# Mutating a nanobody against a cyanobacterial DOMON-like protein

A tryptophan sits on a helix of the target, a DOMON-like domain-containing protein from Cyanobacteriota, near loops carrying arginine, histidine and tyrosine. Our binder is a nanobody modelled against this surface. Every structure and binding outcome here is computed rather than measured.

Target sequence, possibly one domain of the protein: MSIDFKLIPFGADRPIPDIEIVGKIDRCQNHLSLQYQLLGDLEKIAIPAPSDSPKRQDELWRKTCFEWFVSIPNEPQYWEFNCSPSGDWNVYHFEDYRHKMQTESTLTELPFTIDRDDDRFALSVKLNLDRLKLGDRPLDLAITAVIQNIDETVTYWALTHTGDRPDFHRRDSFILAIDQ

Starting nanobody: QVQLQESGGGLVQAGGSLRLSCAASGRTSSIFEMGWFRQAPGKEREFVATIIWRDGVTYYTDSVKGRFTISRDNAKNTVYLQMNSLKPDDTAVYYCAASYPPFALTPDNTENIYWGQGTQVTVSS

The predicted pose of the binder on its target:
Amino acid sequence: MSIDFKLIPFGADRPIPDIEIVGKIDRCQNHLSLQYQLLGDLEKIAIPAPSDSPKRQDELWRKTCFEWFVSIPNEPQYWEFNCSPSGDWNVYHFEDYRHKMQTESTLTELPFTIDRDDDRFALSVKLNLDRLKLGDRPLDLAITAVIQNIDETVTYWALTHTGDRPDFHRRDSFILAIDQ
Amino acid sequence: QVQLQESGGGLVQAGGSLRLSCAASGRTSSIFEMGWFRQAPGKEREFVATIIWRDGVTYYTDSVKGRFTISRDNAKNTVYLQMNSLKPDDTAVYYCAASYPPFALTPDNTENIYWGQGTQVTVSS
């Protein structure tokens, strides 16, 4: 099952950078592949440099960061995945909306690759859903990004924005259904 | 830990104004967002206004837009709520709140939020 997507910025009283964020998500049985493409005036975007020793880190959302959220239909729990252009990453589990956030310790790595040209940045990640016991489950996803401009202002991008603020954790924004 | 202290509540006639203050102390360097919630007797706590600490972007619930203004003084670790054109329906205990995760200041979230003790605002007709 393969789906193309485009992220939209949350409307704010500040300039939105002249970029597009598009991508593709594929699921084949227990394997999930997600690619983001950041297109346009990338000179205006602060993109973290690759780390010599990529590792699990907290608060990656303070800088440009690609995120996605995975939930199971009719169940309150969900996971948050964070991928920095630096190679740093994290995965959190929540029992319900922002409740009992814990590091997802069953994942010790989250491999992804980066490809960058002058006006294109791409980040590709693969996940074996069996590692979370999700390989035979239908899923509802949110796909998001935090984009820091070179002037340090931040814009928030998602498939949809369902509240008065760019709250990526709102379950009614998990609109991307991905079946096995 | 973050401690929050509100002040500036009181009794005011409809159409009047009040200014609330909330001073933050403790580990304030990580605060992402600060703001105000309110709770009337017998009702659920509701979002009023927030401000993003780093860049000053503000958010308001619809019922207060154009009447309330949130602002900050980063040097004093203080946020203010200027409340104008007050209505009896604005009567509530007003709570200052702060959070570290982005946009976690919501009525449905009880985690990673620091709360003040509350200050009473009463608007008489």
């Amino acid at each position: 099952m393969s789906i193309d997507f485009k992220l939209i910025p949350f409307g704010a009283d500040r300039p939105i950078p002249d970029i597009e964020i598009v991508g593709k998500i594929d699921r084949c049985q227990n394997h999930l592949s997600l690619q983001y493409q950041l297109l346009g005036d990338l000179e205006k975007i602060a993109i973290p440099a690759p780390s010599d020793s990529p590792k699990r880190q907290d608060e990656l959302w303070r800088k440009t960061c690609f995120e996605w959220f995975v939930s199971i239909p009719n169940e309150p729990q969900y996971w948050e995945f964070n991928c920095s252009p630096s190679g740093d990453w994290n995965v959190y589990h929540f029992e319900d909306y922002r409740h009992k956030m814990q590091t997802e310790s069953t994942l010790t790595e989250l491999p992804f690759t980066i490809d960058r040209d002058d006006d294109r940045f791409a980040l590709s990640v693969k996940l074996n859903l069996d590692r979370l016991k999700l390989g035979d489950r239908p899923l509802d996803l949110a796909i998001t990004a935090v984009i820091q401009n070179i002037d340090e202002t931040v814009t928030y991008w998602a498939l949809t924005h369902t509240g008065d603020r760019p709250d990526f954790h709102r379950r009614d924004s998990f609109i991307l259904a991905i079946d096995q | 830990q973050v401690q929050l202290q509100e002040s500036g509540g009181g009794l005011v006639q409809a159409g009047g104004s009040l200014r609330l203050s909330c001073a933050a102390s403790g580990r304030t360097s990580s605060i992402f967002e600060m703001g105000w919630f309110r709770q009337a007797p017998g009702k659920e706590r509701e979002f009023v206004a927030t401000i993003i600490w780093r860049d000053g972007v503000t958010y308001y619930t619809d019922s207060v837009k154009g009447r309330f203004t949130i602002s900050r003084d980063n040097a004093k670790n203080t946020v203010y709520l200027q409340m104008n054109s007050l209505k009896p329906d604005d009567t509530a205990v007003y709570y200052c709140a702060a959070s570290y995760p982005p946009f976690a200041l919501t009525p449905d979230n009880t985690e990673n939020i620091y709360w003040g003790q509350g200050t009473q605002v009463t608007v008489s007709s």

Numbering runs sequentially along each chain and follows no antibody scheme. Each round mutates the best design so far, initially the starting nanobody.

## Round 1: Phe103→Asn

The binder's Phe103, in the CDR3 loop, rests against target Tyr156, Pro166 and Asp167, while its backbone hydrogen-bonds to target Arg98. With Phe103→Asn engineered in, the target is predicted to find the nanobody a far looser partner.

No reliable pose emerges, and we keep phenylalanine. A small polar amide probably cannot replace a broad ring lying against tyrosine and proline.

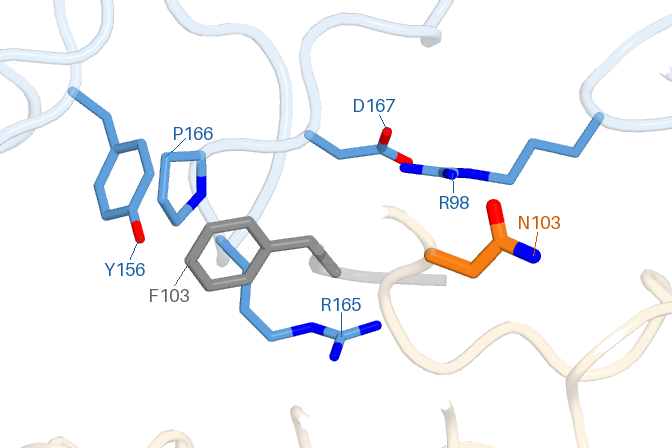
Phe103→Asn overlaid on the earlier pose, with the old side chain gray, the new one orange, and target residues including Tyr156, Pro166 and Asp167 blue. Here and below, any dashes link polar atoms that lie close in one sampled model; the text follows the consensus of the predictions, so the two can differ.

## Round 2: Glu111→Ile

Glu111, also in CDR3, touches target His99 and hydrogen-bonds to both that residue and the backbone of target Lys100. On this prediction, Glu111→Ile would make binding much weaker.

The complex cannot be placed with confidence, so glutamate stays. Isoleucine's side chain cannot form hydrogen bonds, which may leave these polar target groups without a partner.

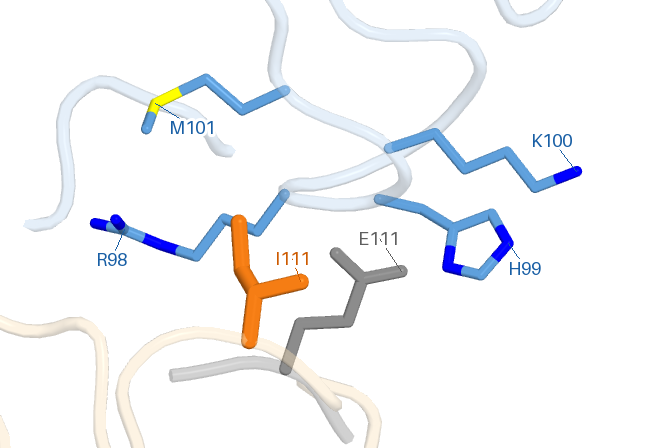
Glu111→Ile beside target Arg98, His99, Lys100 and Met101.

## Round 3: Asp55→Thr

Asp55, in CDR2, only grazes target Arg14. Checked in silico, Asp55→Thr looks like a major downgrade.

The variant has no dependable pose and is dropped. So faint a contact hardly explains the result, although losing a negative charge near arginine may contribute.

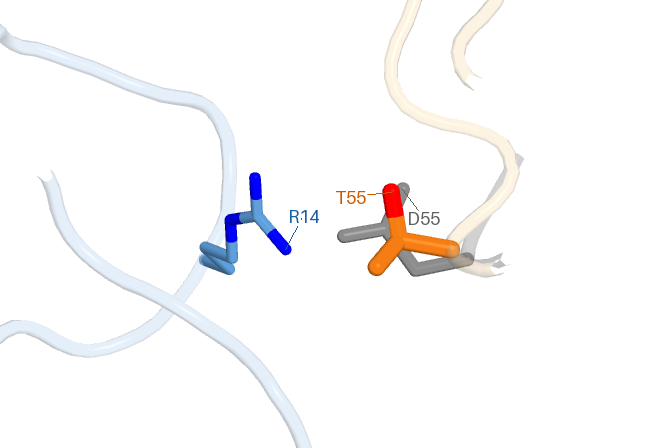
Asp55→Thr overlaid on the earlier pose, near target Arg14.

## Round 4: Ala104→Glu

The small Ala104 of CDR3 lies against target Arg98. If Ala104→Glu is introduced, binding is expected to weaken sharply.

No convincing complex forms, and alanine remains. An acid beside arginine sounds attractive, but glutamate may be too long for the space, or be repelled by nearby target Asp167.

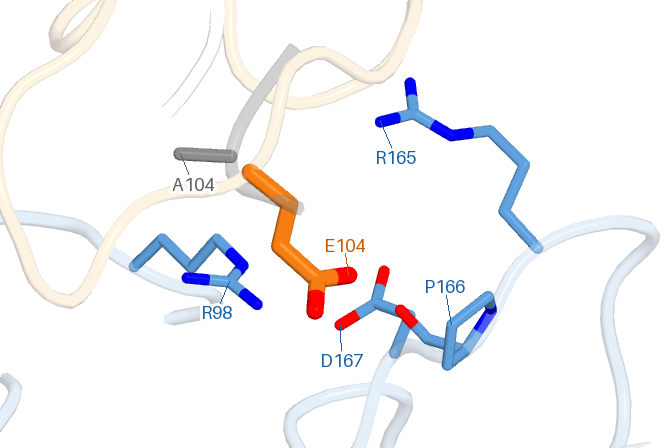
Ala104→Glu among target Arg98, Arg165, Pro166 and Asp167.

## Round 5: Pro102→Thr

Pro102, in CDR3, leans on target Trp61, the helix tryptophan, and its backbone hydrogen-bonds to target Arg98. Relative to the best design so far, Pro102→Thr is likely to be highly detrimental to binding.

The pose becomes uncertain, so we retain proline. Its ring restrains the backbone and offers tryptophan a nonpolar face, and threonine presumably does both jobs less well.

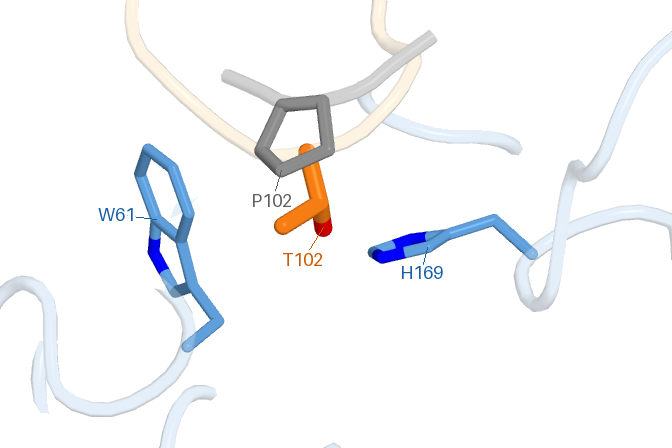
Pro102→Thr with target Trp61 and His169.

## Round 6: Thr106→Trp

Thr106, in CDR3, both touches and hydrogen-bonds to target Tyr97. Summed up in a word, the prediction for Thr106→Trp is "worse."

Tryptophan keeps both interactions, adds a hydrogen bond to target Asp167 and reaches target Arg165. The binder's Tyr100 also gains contact and a hydrogen bond with target Glu59. These gains do not explain the decline, a reminder that more contacts need not mean a better design. Threonine stays.

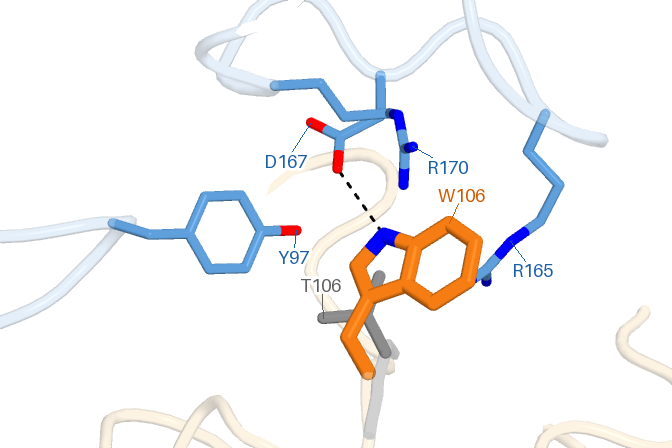
Thr106→Trp near target Tyr97, Arg165, Asp167 and Arg170.

## Round 7: Pro102→Gly

We return to the binder's Pro102, with its ring against target Trp61 and its backbone bonded to target Arg98. Given Pro102→Gly, the target is predicted to find a much looser partner.

No trustworthy pose results, and the mutation is discarded. Glycine removes the packing surface and frees the backbone, so it plausibly loses both of proline's advantages.

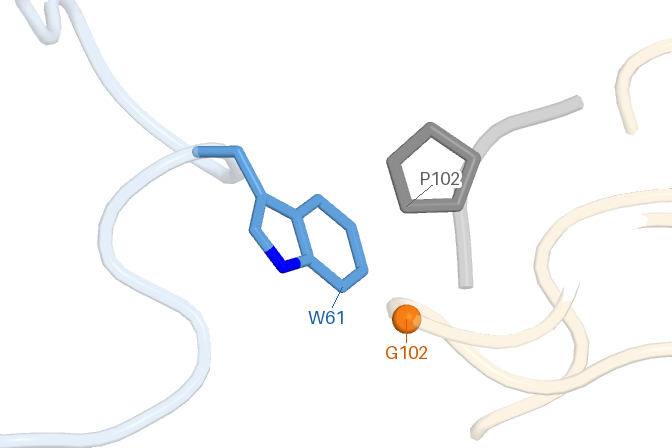
Pro102→Gly overlaid on the earlier pose, beside target Trp61.

## Round 8: Phe103→Glu

This mutation replaces the binder ring that meets target Tyr156, Pro166 and Asp167. By this prediction, Phe103→Glu would leave binding far weaker.

The model settles on no clear pose, so phenylalanine remains. Like asparagine, glutamate lacks a broad nonpolar face, and it may also bring unwelcome negative charge toward Asp167.

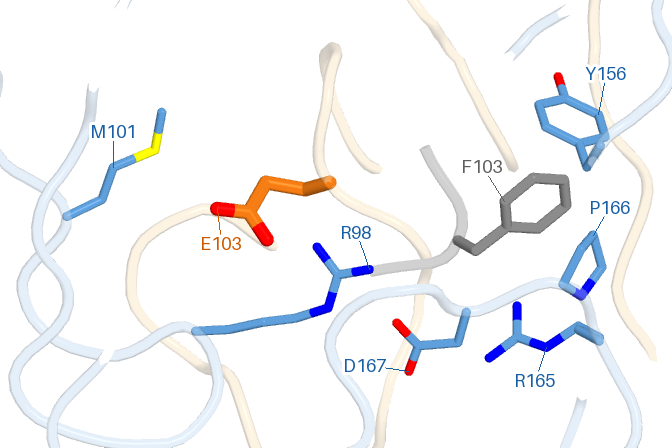
Phe103→Glu overlaid on the earlier pose, among target Arg98, Tyr156, Arg165, Pro166 and Asp167.

## Round 9: Ser30→Trp/Phe103→Leu

Ser30, in CDR1, hydrogen-bonds through its backbone to target Arg62, while Phe103 still lies against target Tyr156, Pro166 and Asp167. Tested in silico, Ser30→Trp/Phe103→Leu looks like a severe downgrade.

The pair yields no credible pose, and neither mutation is kept. Leucine may be a poor substitute for the flat ring, or tryptophan may crowd the target helix. This round cannot separate the two.

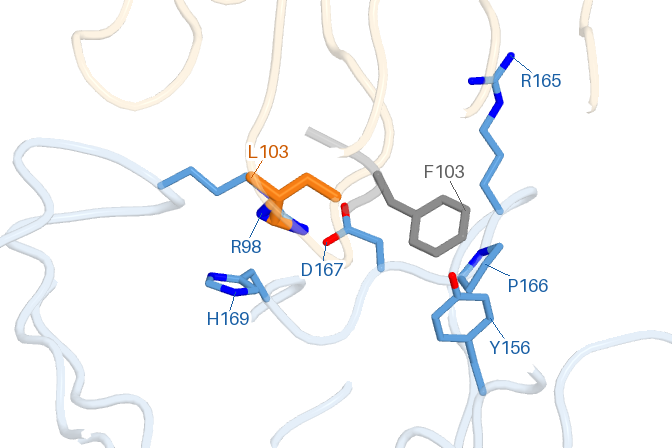
Phe103→Leu with target Arg98, Tyr156, Pro166 and Asp167.

## Round 10: Glu111→Asp

The binder's Glu111 contacts target His99 and hydrogen-bonds to it and to the target's Lys100 backbone. If Glu111→Asp is introduced, binding is expected to improve.

Aspartate preserves all these interactions. Elsewhere, the binder's Phe103 gains a backbone hydrogen bond to target Arg165, while its framework Phe47 loses contact with that arginine and its Tyr59 leaves target Phe10. The shorter acid may hold the same partners with less flexibility to surrender. This becomes the best design so far.

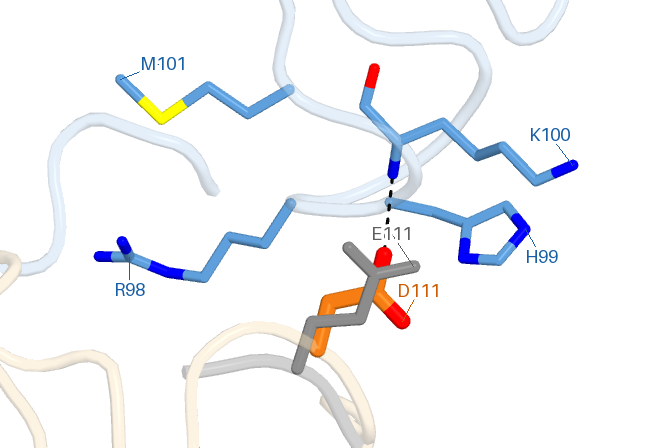
Glu111→Asp beside target Arg98, His99, Lys100 and Met101.

## Round 11: Ser30→Gly/Phe32→Leu

Both CDR1 residues face the target helix: Ser30 bonds through its backbone to Arg62, and Phe32 rests on Trp61. Compared with the best design so far, Ser30→Gly/Phe32→Leu is likely to be beneficial for binding.

Both interactions survive. The binder's Pro101 now reaches target Trp61, and its Tyr59 meets target Asp164. Lost are binder Glu33's salt bridge to target Arg165, binder Val57's contact with target Arg14, and binder Pro102's backbone bond to target Arg98.

Smaller side chains may let the loops settle differently around the tryptophan, but neither mutation can be credited alone. Both are carried forward.

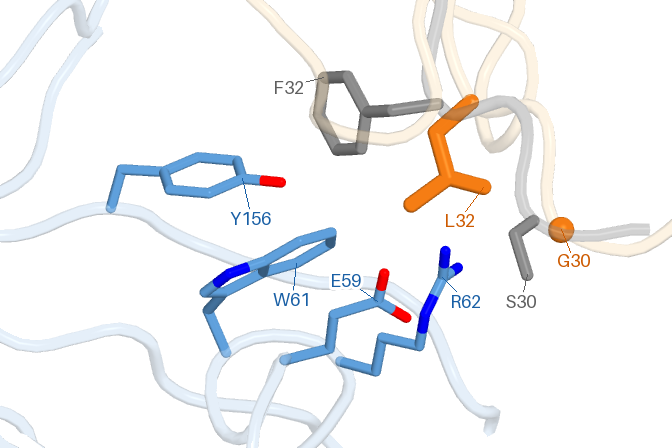
Ser30→Gly/Phe32→Leu near target Glu59, Trp61, Arg62 and Tyr156.

## Round 12: Pro101→His

Pro101, in CDR3, now touches target Trp61. In a word, the predicted verdict on Pro101→His is "better."

Histidine keeps that contact and extends to target Met101, and its larger ring probably helps by spanning the two. The binder's Tyr100 gains a backbone hydrogen bond to Trp61, while its Gly30 loses the bond to target Arg62. The binder's Arg27 forms a salt bridge with target Glu59, though it also approaches the like charge of Arg62. We carry histidine forward.

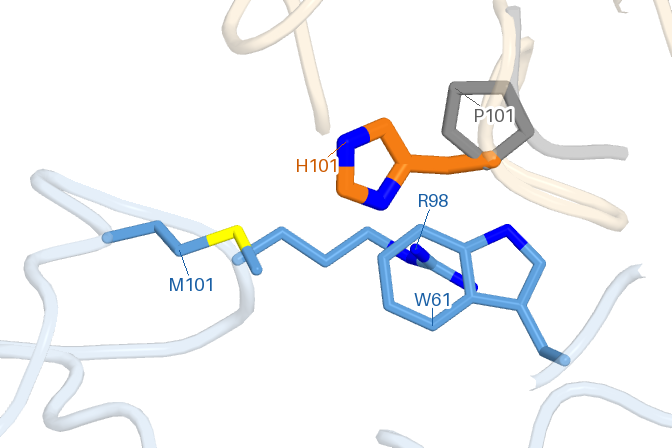
Pro101→His with target Trp61, Arg98 and Met101.

## Round 13: Leu105→Tyr

Leu105, in CDR3, makes a backbone hydrogen bond to target Arg165. With Leu105→Tyr built in, the target is predicted to find the nanobody a far looser partner.

There is no well-defined pose, and leucine stays. Tyrosine could make the same backbone bond in principle, but its bulk may push the loop out of position.

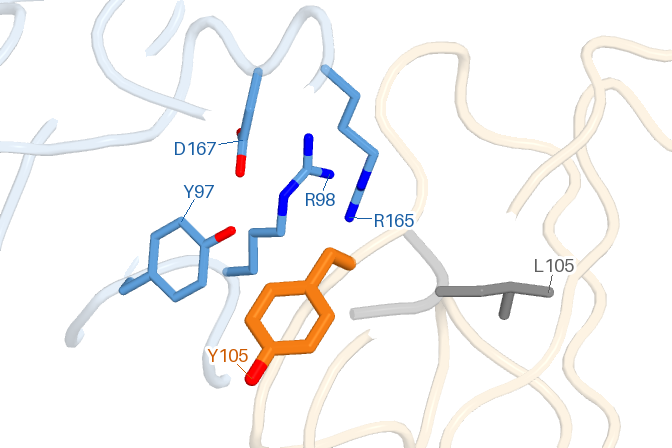
Leu105→Tyr among target Tyr97, Arg98, Arg165 and Asp167.

## Round 14: Asp111→Gln

The binder's Asp111 touches target His99 and hydrogen-bonds to it and to the target's Lys100 backbone. On this prediction, Asp111→Gln would make binding weaker.

Glutamine lies against target Arg98 and His99 but loses both hydrogen bonds. Together with isoleucine and glutamate, it suggests that this position prefers a carboxylate, ideally a short one. We keep aspartate.

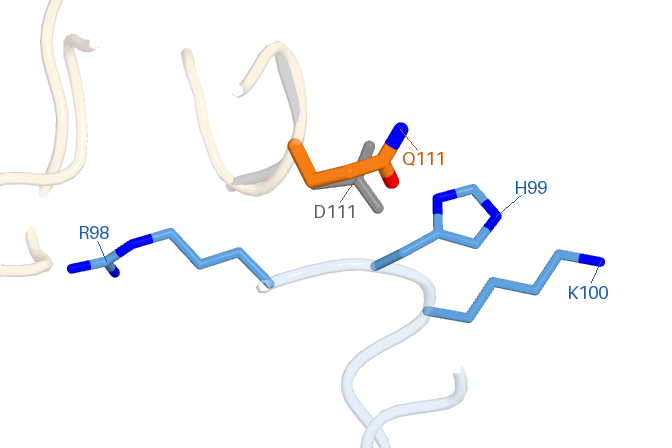
Asp111→Gln beside target Arg98, His99 and Lys100.

## Round 15: Pro102→Leu

In the best design so far, Pro102 touches target Trp61 and Tyr156, and its backbone is again bonded to target Arg98. Checked in silico, Pro102→Leu looks like a downgrade.

Leucine preserves all these interactions, so the contacts do not account for the loss. Its nonpolar surface may explain a milder setback than with threonine or glycine, although those were tried in an earlier design. All three lack proline's backbone restraint, and proline stays.

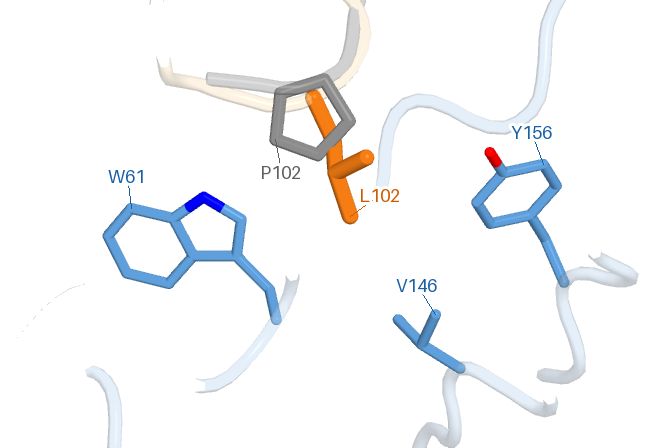
Pro102→Leu near target Trp61, Val146 and Tyr156.

## The resulting design

The overall best comes from round 12 and carries Ser30→Gly/Phe32→Leu/Pro101→His/Glu111→Asp. It is predicted to bind far better than the start, with a confidently modelled interface.

Final nanobody: QVQLQESGGGLVQAGGSLRLSCAASGRTSGILEMGWFRQAPGKEREFVATIIWRDGVTYYTDSVKGRFTISRDNAKNTVYLQMNSLKPDDTAVYYCAASYHPFALTPDNTDNIYWGQGTQVTVSS

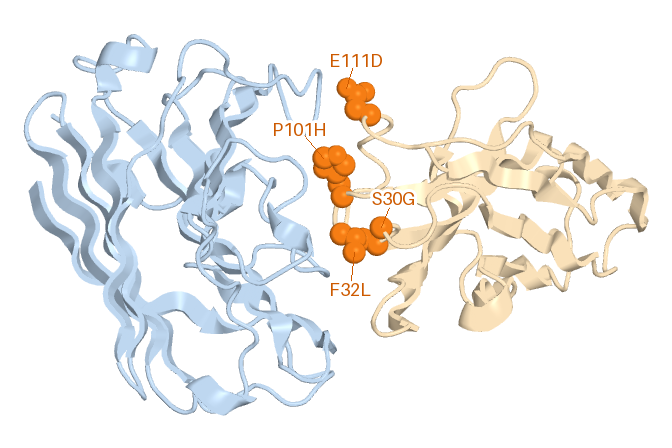
The whole final complex, with the target pale blue, the binder pale orange, and side chains that differ from the start as orange spheres.

## What this target wants from a binder

The predictions favor an interface carried mainly by CDR3. Binder His101 and Pro102 cover target Trp61, while Phe103 lays an aromatic ring against target Tyr156, Arg165 and Pro166. The backbones of binder residues 102 and 103 bond to target Arg98, and that of Leu105 to target Arg165, so loop shape probably matters alongside side-chain chemistry.

Around this core, the predictions favor a short acid at binder position 111, facing target His99 and the Lys100 backbone. They also favor keeping Asp55, which ends up in a salt bridge with target Arg14. In CDR1, Gly30 and Leu32 are supported only as a pair.

The changes to avoid, on these predictions, are replacing the binder's Pro102, putting polar residues in place of Phe103, and removing the acids at 55 or 111. Larger side chains also fare worse at binder positions 104 to 106, where alanine, leucine and threonine each beat the one alternative tried.